# Study guide: a minibinder on a PepSY domain-containing protein

A lone lysine sits on a strand of this target among greasy neighbours, so a binder here has to satisfy a positive charge and cover oily surface at once. The target is a PepSY domain-containing protein from Candidatus Pacearchaeota, and the binder is a 69-residue minibinder. Every structure and every binding outcome below is computed by a model; none is measured.

Target sequence (possibly one domain of the protein): MKFSEDYKKLKESSEFNLFKQENPDAFLSGCFFVKDNEAKIETRQIDFFMLHKNKIATFTISNEIFLRIEDQIIIENKRNPLEFIDGIECDFDKIEIMMNEELEKKVVDRKINKIIAVLHNYENKNLWIVTVMLNNFNMLKLKVDADNGEILESKVSNLFDMVRIEKKEK

Starting binder, the first parent sequence: GYFPYVEVIKALNNQYKNKKEKIKAIDKLEKEALEKLKNSDDPYMTQNSYKYQKKEIKAAAKRLKKKLQ

The predicted pose of the binder on its target:
């Protein structure tokens, strides 16, 4: 699973070429990957922001490529997506290696149930934001600079602690 | 942090004996998870991440309640 390969496939598709012909101002804003080992499902989505229409175009990459165009969802404190500059040095294959290395250092039982990864431009940085769900109710959250491979954040949390926070027992 | 509540709902469902209490717990957790998602101040949330998580929370709650009925 690599963004660069999925983006190449997208750019060569008739669906994308028609979209860009009709929407020449639309720009690449990121991608969304899911690997669900329990369901044995992969999700591969590449996003474009339609500047003049103020809409988000989502291309799902599978055996076929299909497009959905939707209004932006109002999320508090959200701004329009920034243009993503293509040509990252740290693609998802490197992220999977780094993810496993972090798990070896931090977690004894590390069977991966699900990986959720976002690639986007945030404050002029190309960032991978990765959430790894483990079989022991632990979760790894990983933030990586996609241009140089630097780990900006690596944190393990336990899902049961979320329930305790809601009870206000502190 | 922002977490997928799907795994939490599954774990808590296995701990309750009373079917009526299980359904109430599932409904409460679903409502709380959707509210936390809507009110998230996560600066790294994208629209596709938001939609995925919303869909997963609703689907998990529905599946668990269906198994009880």
């Amino acid at each position: 699973m690599k963004f660069s390969e999925d983006y190449k496939k997208l750019k060569e598709s008739s669906e994308f070429n028609l979209f860009k012909q009709e929407n020449p101002d639309a720009f690449l804003s990121g991608c969304f990957f899911v690997k669900d080992n329990e369901a044995k499902i992969e999700t591969r989505q590449i996003d474009f922001f339609m500047l003049h229409k103020n809409k988000i175009a989502t291309f799902t990459i599978s055996n076929e490529i299909f497009l959905r165009i939707e209004d932006q969802i109002i999320i508090e404190n959200k701004r329009n997506p920034l243009e993503f500059i293509d040509g990252i040095e740290c693609d998802f294959d490197k992220i999977e290696i780094m993810m496993n290395e972090e798990l070896e250092k931090k977690v004894v039982d590390r069977k991966i149930n699900k990986i959720i990864a976002v690639l986007h431009n945030y404050e002029n940085k190309n960032l991978w934001i990765v959430t790894v769900m483990l079989n022991n109710f632990n979760m790894l959250k990983l933030k990586v600079d996609a241009d140089n491979g630097e780990i900006l954040e690596s944190k393990v949390s336990n899902l049961f602690d979320m329930v305790r926070i809601e009870k206000k027992e502190k | 942090g922002y977490f997928p509540y799907v795994e939490v709902i599954k774990a808590l469902n296995n701990q309750y004996k009373n079917k009526k209490e299980k359904i109430k717990a599932i409904d409460k957790l679903e409502k709380e998870a959707l509210e936390k998602l809507k009110n998230s101040d996560d600066p790294y949330m994208t629209q596709n991440s938001y939609k995925y998580q919303k869909k997963e929370i609703k689907a998990a709650a529905k599946r668990l309640k269906k198994k009880l009925q």

The lysine is the target's K114. In the starting model, the binder's Y52 hydrogen-bonds to it and E56 forms a salt bridge with it, both from helix 3. The binder's N-terminal loop and helix 1 lie near target residues such as M133, F160 and M162, while the start of helix 3 reaches the target loop around D71 and I73. Each round tests one edit on the parent sequence, which changes only when an edit is predicted to improve it.

## Round 1: Q47K

Problem: Q47 is at the start of the binder's helix 3. So if I introduce Q47K, does predicted binding go down?

Solution: Yes, it drops a long way in the model, and the parent sequence stays. Q47 lies against the target's I56, Q72 and I73, and its side chain hydrogen-bonds to the backbone of D71 and I73. With K47, the model finds no pose it trusts. A longer, charged side chain probably suits this snug, polar spot poorly.

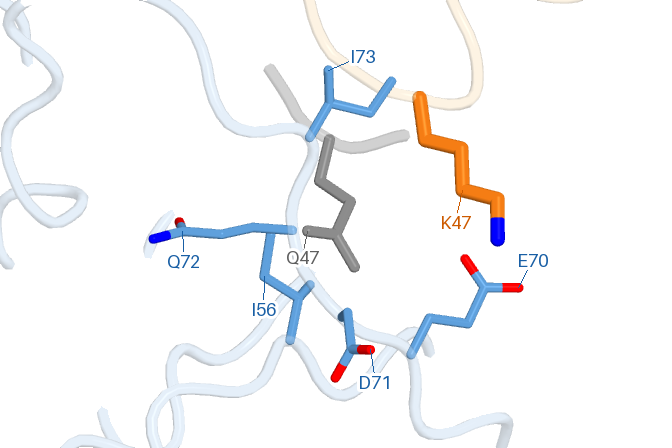
Close-up of Q47K, with the old side chain in gray, the new one in orange and the target's I56, E70, D71, Q72 and I73 in blue. These views use one predicted model apiece and draw its polar contacts as dashes; only those that persist from model to model count as bonds in the text.

## Round 2: A11V

Problem: A11 is in the binder's helix 1. Tell me plainly whether A11V is predicted to help or harm the binder's binding.

Solution: It is predicted to harm. The parent sequence keeps A11, whose small side chain touches the target's F137 and F160. V11 leaves the model without a reliable pose. Valine is just as greasy but bulkier, so crowding against the two aromatic rings is a likely reason.

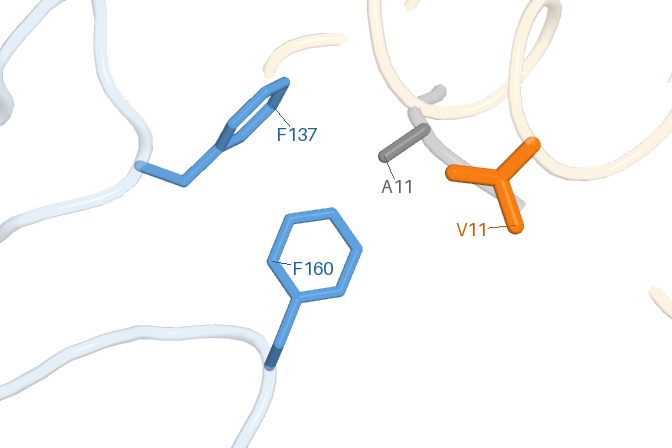
Close-up of A11V, laid onto the parent's pose, with the target's F137 and F160.

## Round 3: E7K

Problem: E7 is near the beginning of helix 1. Report the expected binding outcome of E7K relative to the parent sequence.

Solution: Likely impaired, so E7 stays. In the parent, E7 rests against the target's M133; with K7, the predicted pose loses its certainty. The edit turns a negative charge positive on a surface that includes the target's K114, which may be unfavourable, though the contact with M133 alone does not settle the matter.

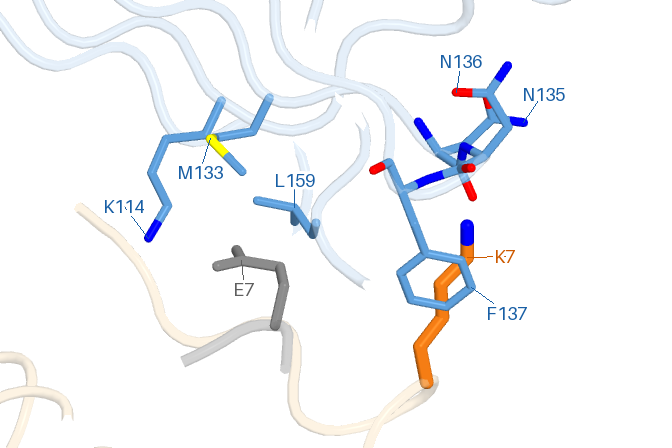
Close-up of E7K, laid onto the parent's pose, with the target's K114, M133, N135, N136, F137 and L159.

## Round 4: M45S

Problem: M45 is in the loop before helix 3. If we introduced M45S, should we expect the binder to improve?

Solution: No, expect no meaningful change; the parent sequence is kept. M45 only grazes the target's I75, and S45 only grazes H120. The modelled pose shifts: the backbone of the binder's Y44 gains a hydrogen bond to H120, while Y50 loses its contact with I73. A side chain with so little contact probably has little to lose.

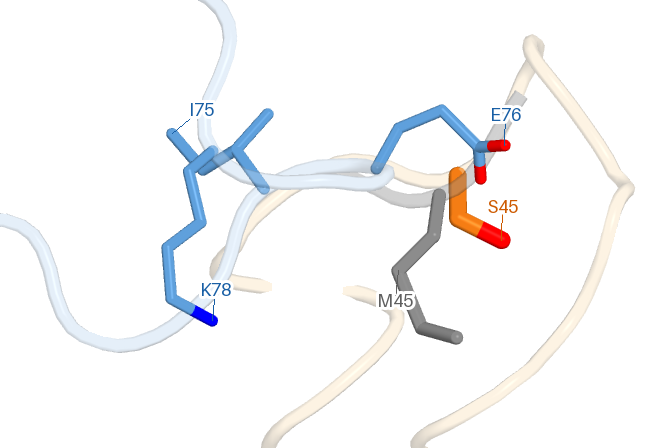
Close-up of M45S, with the target's I75, E76 and K78.

## Round 5: Q47N

Problem: Here is position 47 again, with a different replacement. So if I introduce Q47N, does predicted binding go down?

Solution: No, it holds about steady, and Q47 remains in the parent sequence. N47 keeps every contact Q47 had: I56, Q72 and I73, plus the hydrogen bonds to the backbone of D71 and I73. Elsewhere the pose shifts, with P43 and Y44 moving onto the target's R79 as P43 leaves Y122 and Y44 leaves H120 and I129. Asparagine is shorter but carries the same neutral amide, which probably explains why it is tolerated where lysine was not.

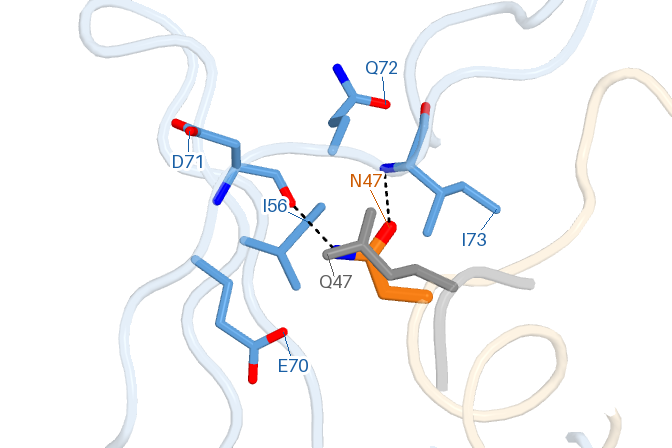
Close-up of Q47N, with the target's I56, E70, D71, Q72 and I73.

## Round 6: Y52V

Problem: Y52 is in the middle of helix 3. Tell me plainly whether Y52V is predicted to help or harm the binder's binding.

Solution: It is predicted to harm, and Y52 stays. The tyrosine covers the target's F32, V34 and I116 while hydrogen-bonding to K114. After the edit, no dependable pose emerges. Valine is greasy but smaller, and it has no hydroxyl to offer the lysine, so it likely gives up both surface and the polar contact.

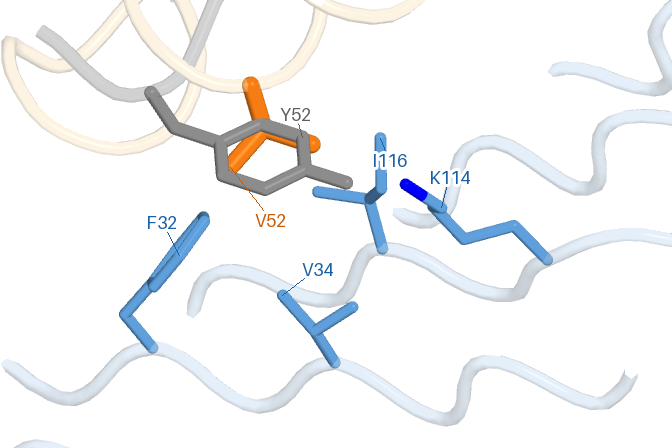
Close-up of Y52V, with the target's F32, V34, K114 and I116.

## Round 7: I9L

Problem: I9 is in helix 1. Report the expected binding outcome of I9L relative to the parent sequence.

Solution: Likely improved, so I9L is carried forward into the new parent sequence. Neither I9 nor L9 holds a steady contact with the target. The one recorded gain is next door, where the binder's E7 now touches the target's L159. That is a thin explanation, and the contacts do not really account for the improvement.

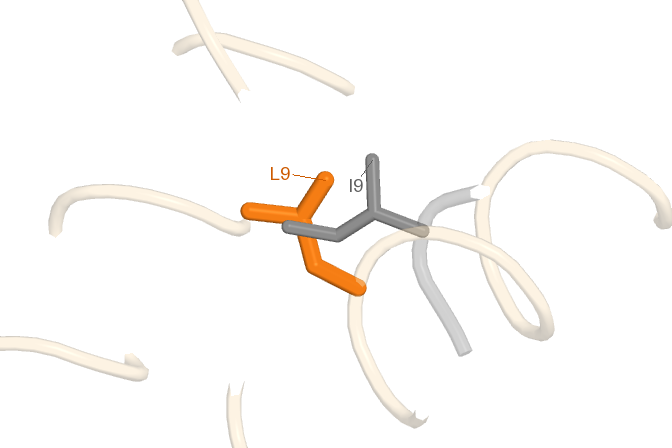
Close-up of I9L, with no target residue close enough to be drawn.

## Round 8: Y2I

Problem: Y2 is in the binder's N-terminal loop. If we introduced Y2I, should we expect the binder to improve?

Solution: No, expect a decline; the parent sequence keeps Y2. That tyrosine lies across the target's I116, T131 and M133, and with I2 the model cannot place the binder confidently. Isoleucine is also greasy, so the loss probably comes from giving up the larger aromatic ring.

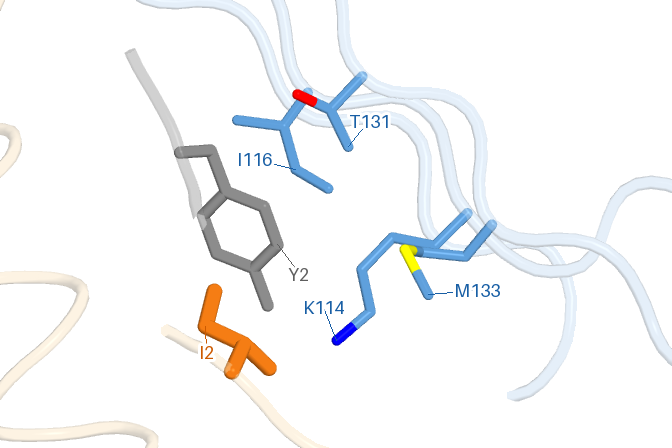
Close-up of Y2I, laid onto the parent's pose, with the target's K114, I116, T131 and M133.

## Round 9: N48Y

Problem: N48 is beside Q47 in helix 3. So if I introduce N48Y, does predicted binding go down?

Solution: Yes, it drops steeply, and N48 stays. The asparagine touches the target's F32 and hydrogen-bonds to T58. With Y48, confidence in the pose is lost. Tyrosine is much larger, and the space beside F32 probably cannot take it.

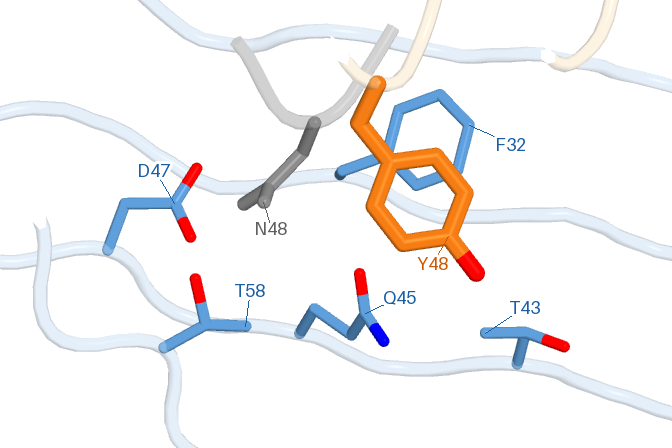
Close-up of N48Y, with the target's F32, T43, Q45, D47 and T58.

## Round 10: S40Y

Problem: S40 is in the loop between helices 2 and 3. Tell me plainly whether S40Y is predicted to help or harm the binder's binding.

Solution: It is predicted to harm, and badly, so S40 stays. The serine makes only glancing contact with the target's E76, yet Y40 leaves the model unsure how the binder sits. Replacing a small residue with a bulky aromatic one may disturb the loop; the sparse contacts cannot confirm it.

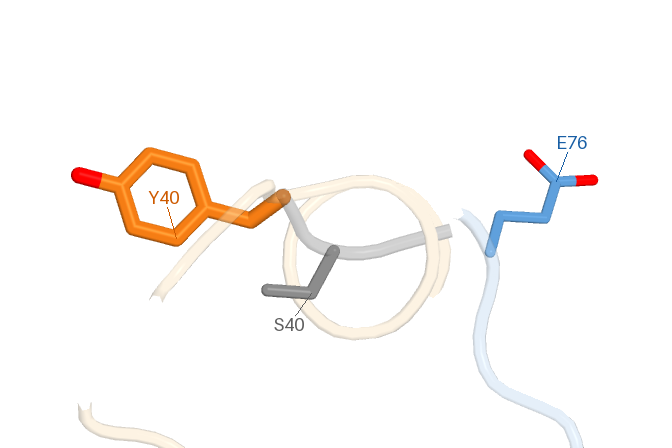
Close-up of S40Y, with the target's E76.

## Round 11: S40F

Problem: The same serine now meets a different aromatic residue. Report the expected binding outcome of S40F relative to the parent sequence.

Solution: Likely impaired, and the parent sequence is unchanged. F40 just grazes the target's K141, and the pose shifts. The binder gains contacts from V8 to F160 and from L29 to I165, plus a salt bridge from D42 to K141, but Y2 loses I116 and E7 loses L159. The gains evidently do not compensate in the model; as with tyrosine, bulk at this position is a plausible culprit.

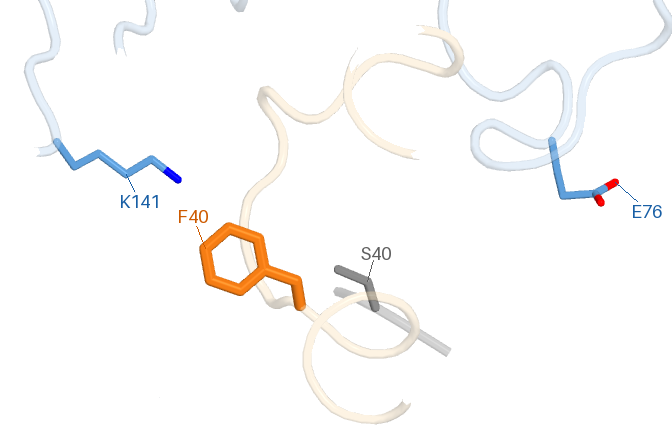
Close-up of S40F, with the target's E76 and K141.

## Round 12: N13M

Problem: N13 is in helix 1. If we introduced N13M, should we expect the binder to improve?

Solution: Yes, a large improvement is expected, and N13M joins I9L in the new parent sequence. Neither N13 nor M13 holds a steady contact with the target. Nearby, the binder's V8 gains L159 while P4 loses it. That exchange is too even to explain so large a predicted gain, and the cause stays open.

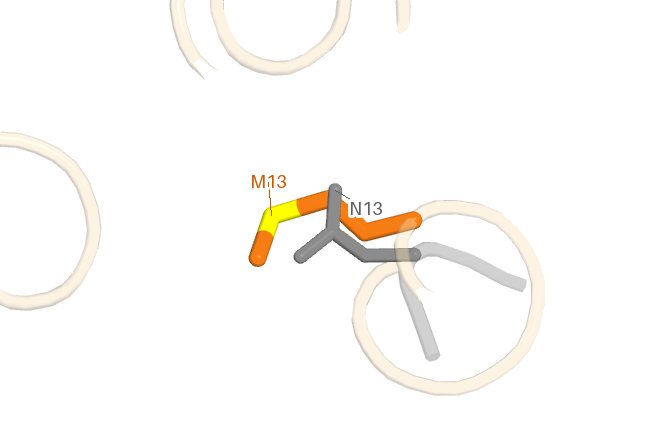
Close-up of N13M, with no target residue close enough to be drawn.

## Round 13: P4H

Problem: P4 is in the N-terminal loop. So if I introduce P4H, does predicted binding go down?

Solution: Yes, it falls sharply, and P4 stays. The proline touches the target's M133 and M139; H4 touches L159 instead. The pose shifts so that F3 takes over I116, T131 and M133, the very residues Y2 gives up. Histidine is more polar than proline, a poorer match for methionines, and the displacement of Y2 may add to the cost.

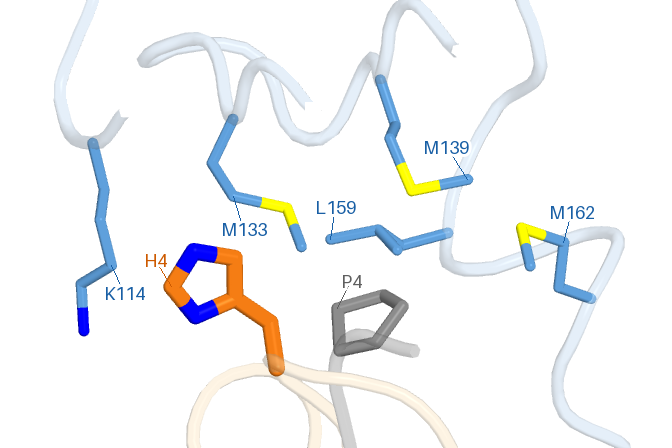
Close-up of P4H, with the target's K114, M133, M139, L159 and M162.

## Round 14: K51I

Problem: K51 is in helix 3. Tell me plainly whether K51I is predicted to help or harm the binder's binding.

Solution: Neither, really; the prediction is about level, and K51 is retained. K51 forms a salt bridge with the target's E70 and touches I73, but it also sits close to R68, a like charge. I51 keeps I73 and gives up the salt bridge, while M45 gains I75. Losing an attraction and a repulsion together may roughly cancel out.

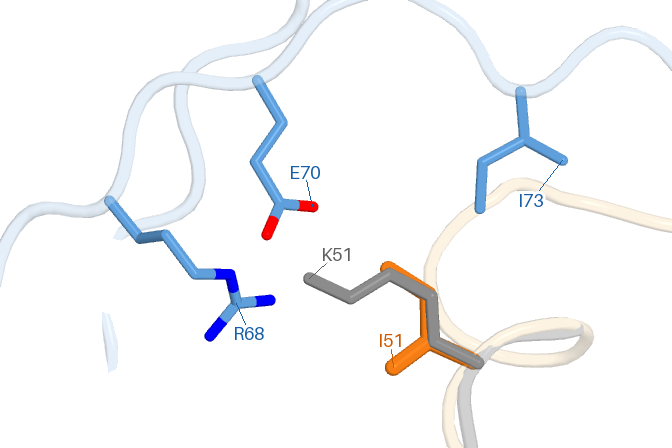
Close-up of K51I, with the target's R68, E70 and I73.

## Round 15: P4V

Problem: Position 4 returns, this time with a greasy replacement. Report the expected binding outcome of P4V relative to the parent sequence.

Solution: Likely impaired, by a large margin, so P4 stays. V4 keeps M133 and gains L159 but loses M139. F3 again moves onto I116 and M133, Y5 reaches V163, and Y2 loses I116, T131 and M133. Since valine is greasy, polarity cannot be the whole story at this position; the shared loss of Y2's contacts is the likelier common thread.

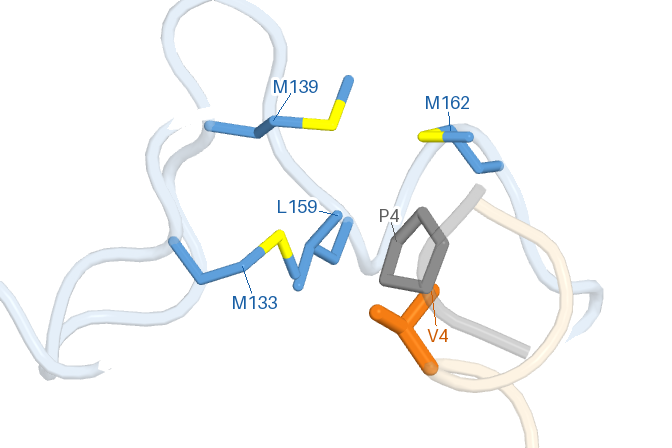
Close-up of P4V, with the target's M133, M139, L159 and M162.

## Round 16: E56N

Problem: E56 is towards the far end of helix 3. If we introduced E56N, should we expect the binder to improve?

Solution: No, expect a steep decline; E56 stays. The glutamate forms a salt bridge with the target's K114, which N56 hardly meets. E7 picks up a salt bridge with K114 and P4 gains L159, yet the prediction still falls far. Asparagine is neutral, so the loss of a negative charge at this spot is the probable reason.

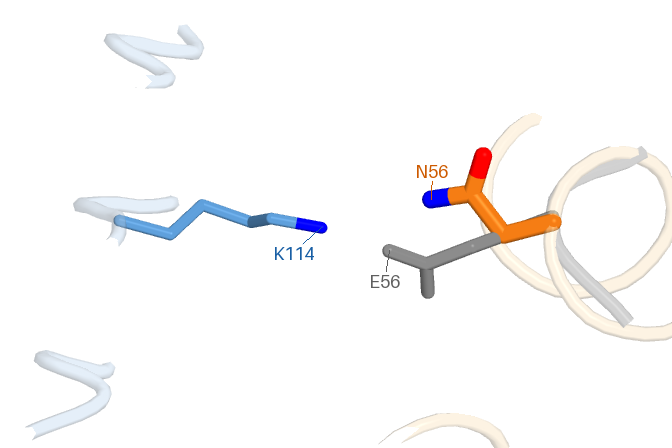
Close-up of E56N, with the target's K114.

## The final design

The best design is the starting sequence plus I9L + N13M, and it is predicted to be far better than the start.

Final binder: GYFPYVEVLKALMNQYKNKKEKIKAIDKLEKEALEKLKNSDDPYMTQNSYKYQKKEIKAAAKRLKKKLQ

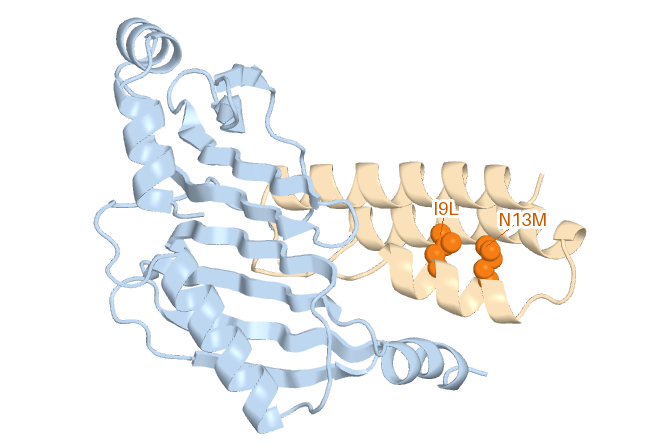
The whole final complex, with the target in pale blue, the binder in pale orange and the side chains that differ from the start as orange spheres.

## What this target wants from a binder

The predictions favor a binder that answers K114 with both a tyrosine and a negative charge. Y52 supplies an aromatic ring for F32 and V34 along with a hydrogen bond to the lysine, and E56 supplies the charge; valine at 52 and asparagine at 56 both fare worse.

At the D71 to I73 loop, position 47 favors a neutral amide: glutamine and asparagine are about equal, while lysine does badly. Next to it, position 48 favors compact, polar asparagine over tyrosine.

In the N-terminal loop, the predictions favor tyrosine at 2, over I116, T131 and M133, and proline at 4, since both histidine and valine there displace Y2. On helix 1, small alanine at 11 is preferred beside F137 and F160, and glutamate at 7 over lysine.

Some positions are forgiving: 45 accepts serine and 51 accepts isoleucine with little predicted change. Light contact is no guarantee of freedom, though, because S40 tolerates neither tyrosine nor phenylalanine. Nor must a helpful edit touch the target: I9L and N13M each improve the prediction without a steady contact of their own, for reasons the contacts leave unexplained.

What to avoid, then, is bulk at 11, 40 and 48, positive charge at 7 and 47, and any edit that costs Y2, Y52 or E56 its place.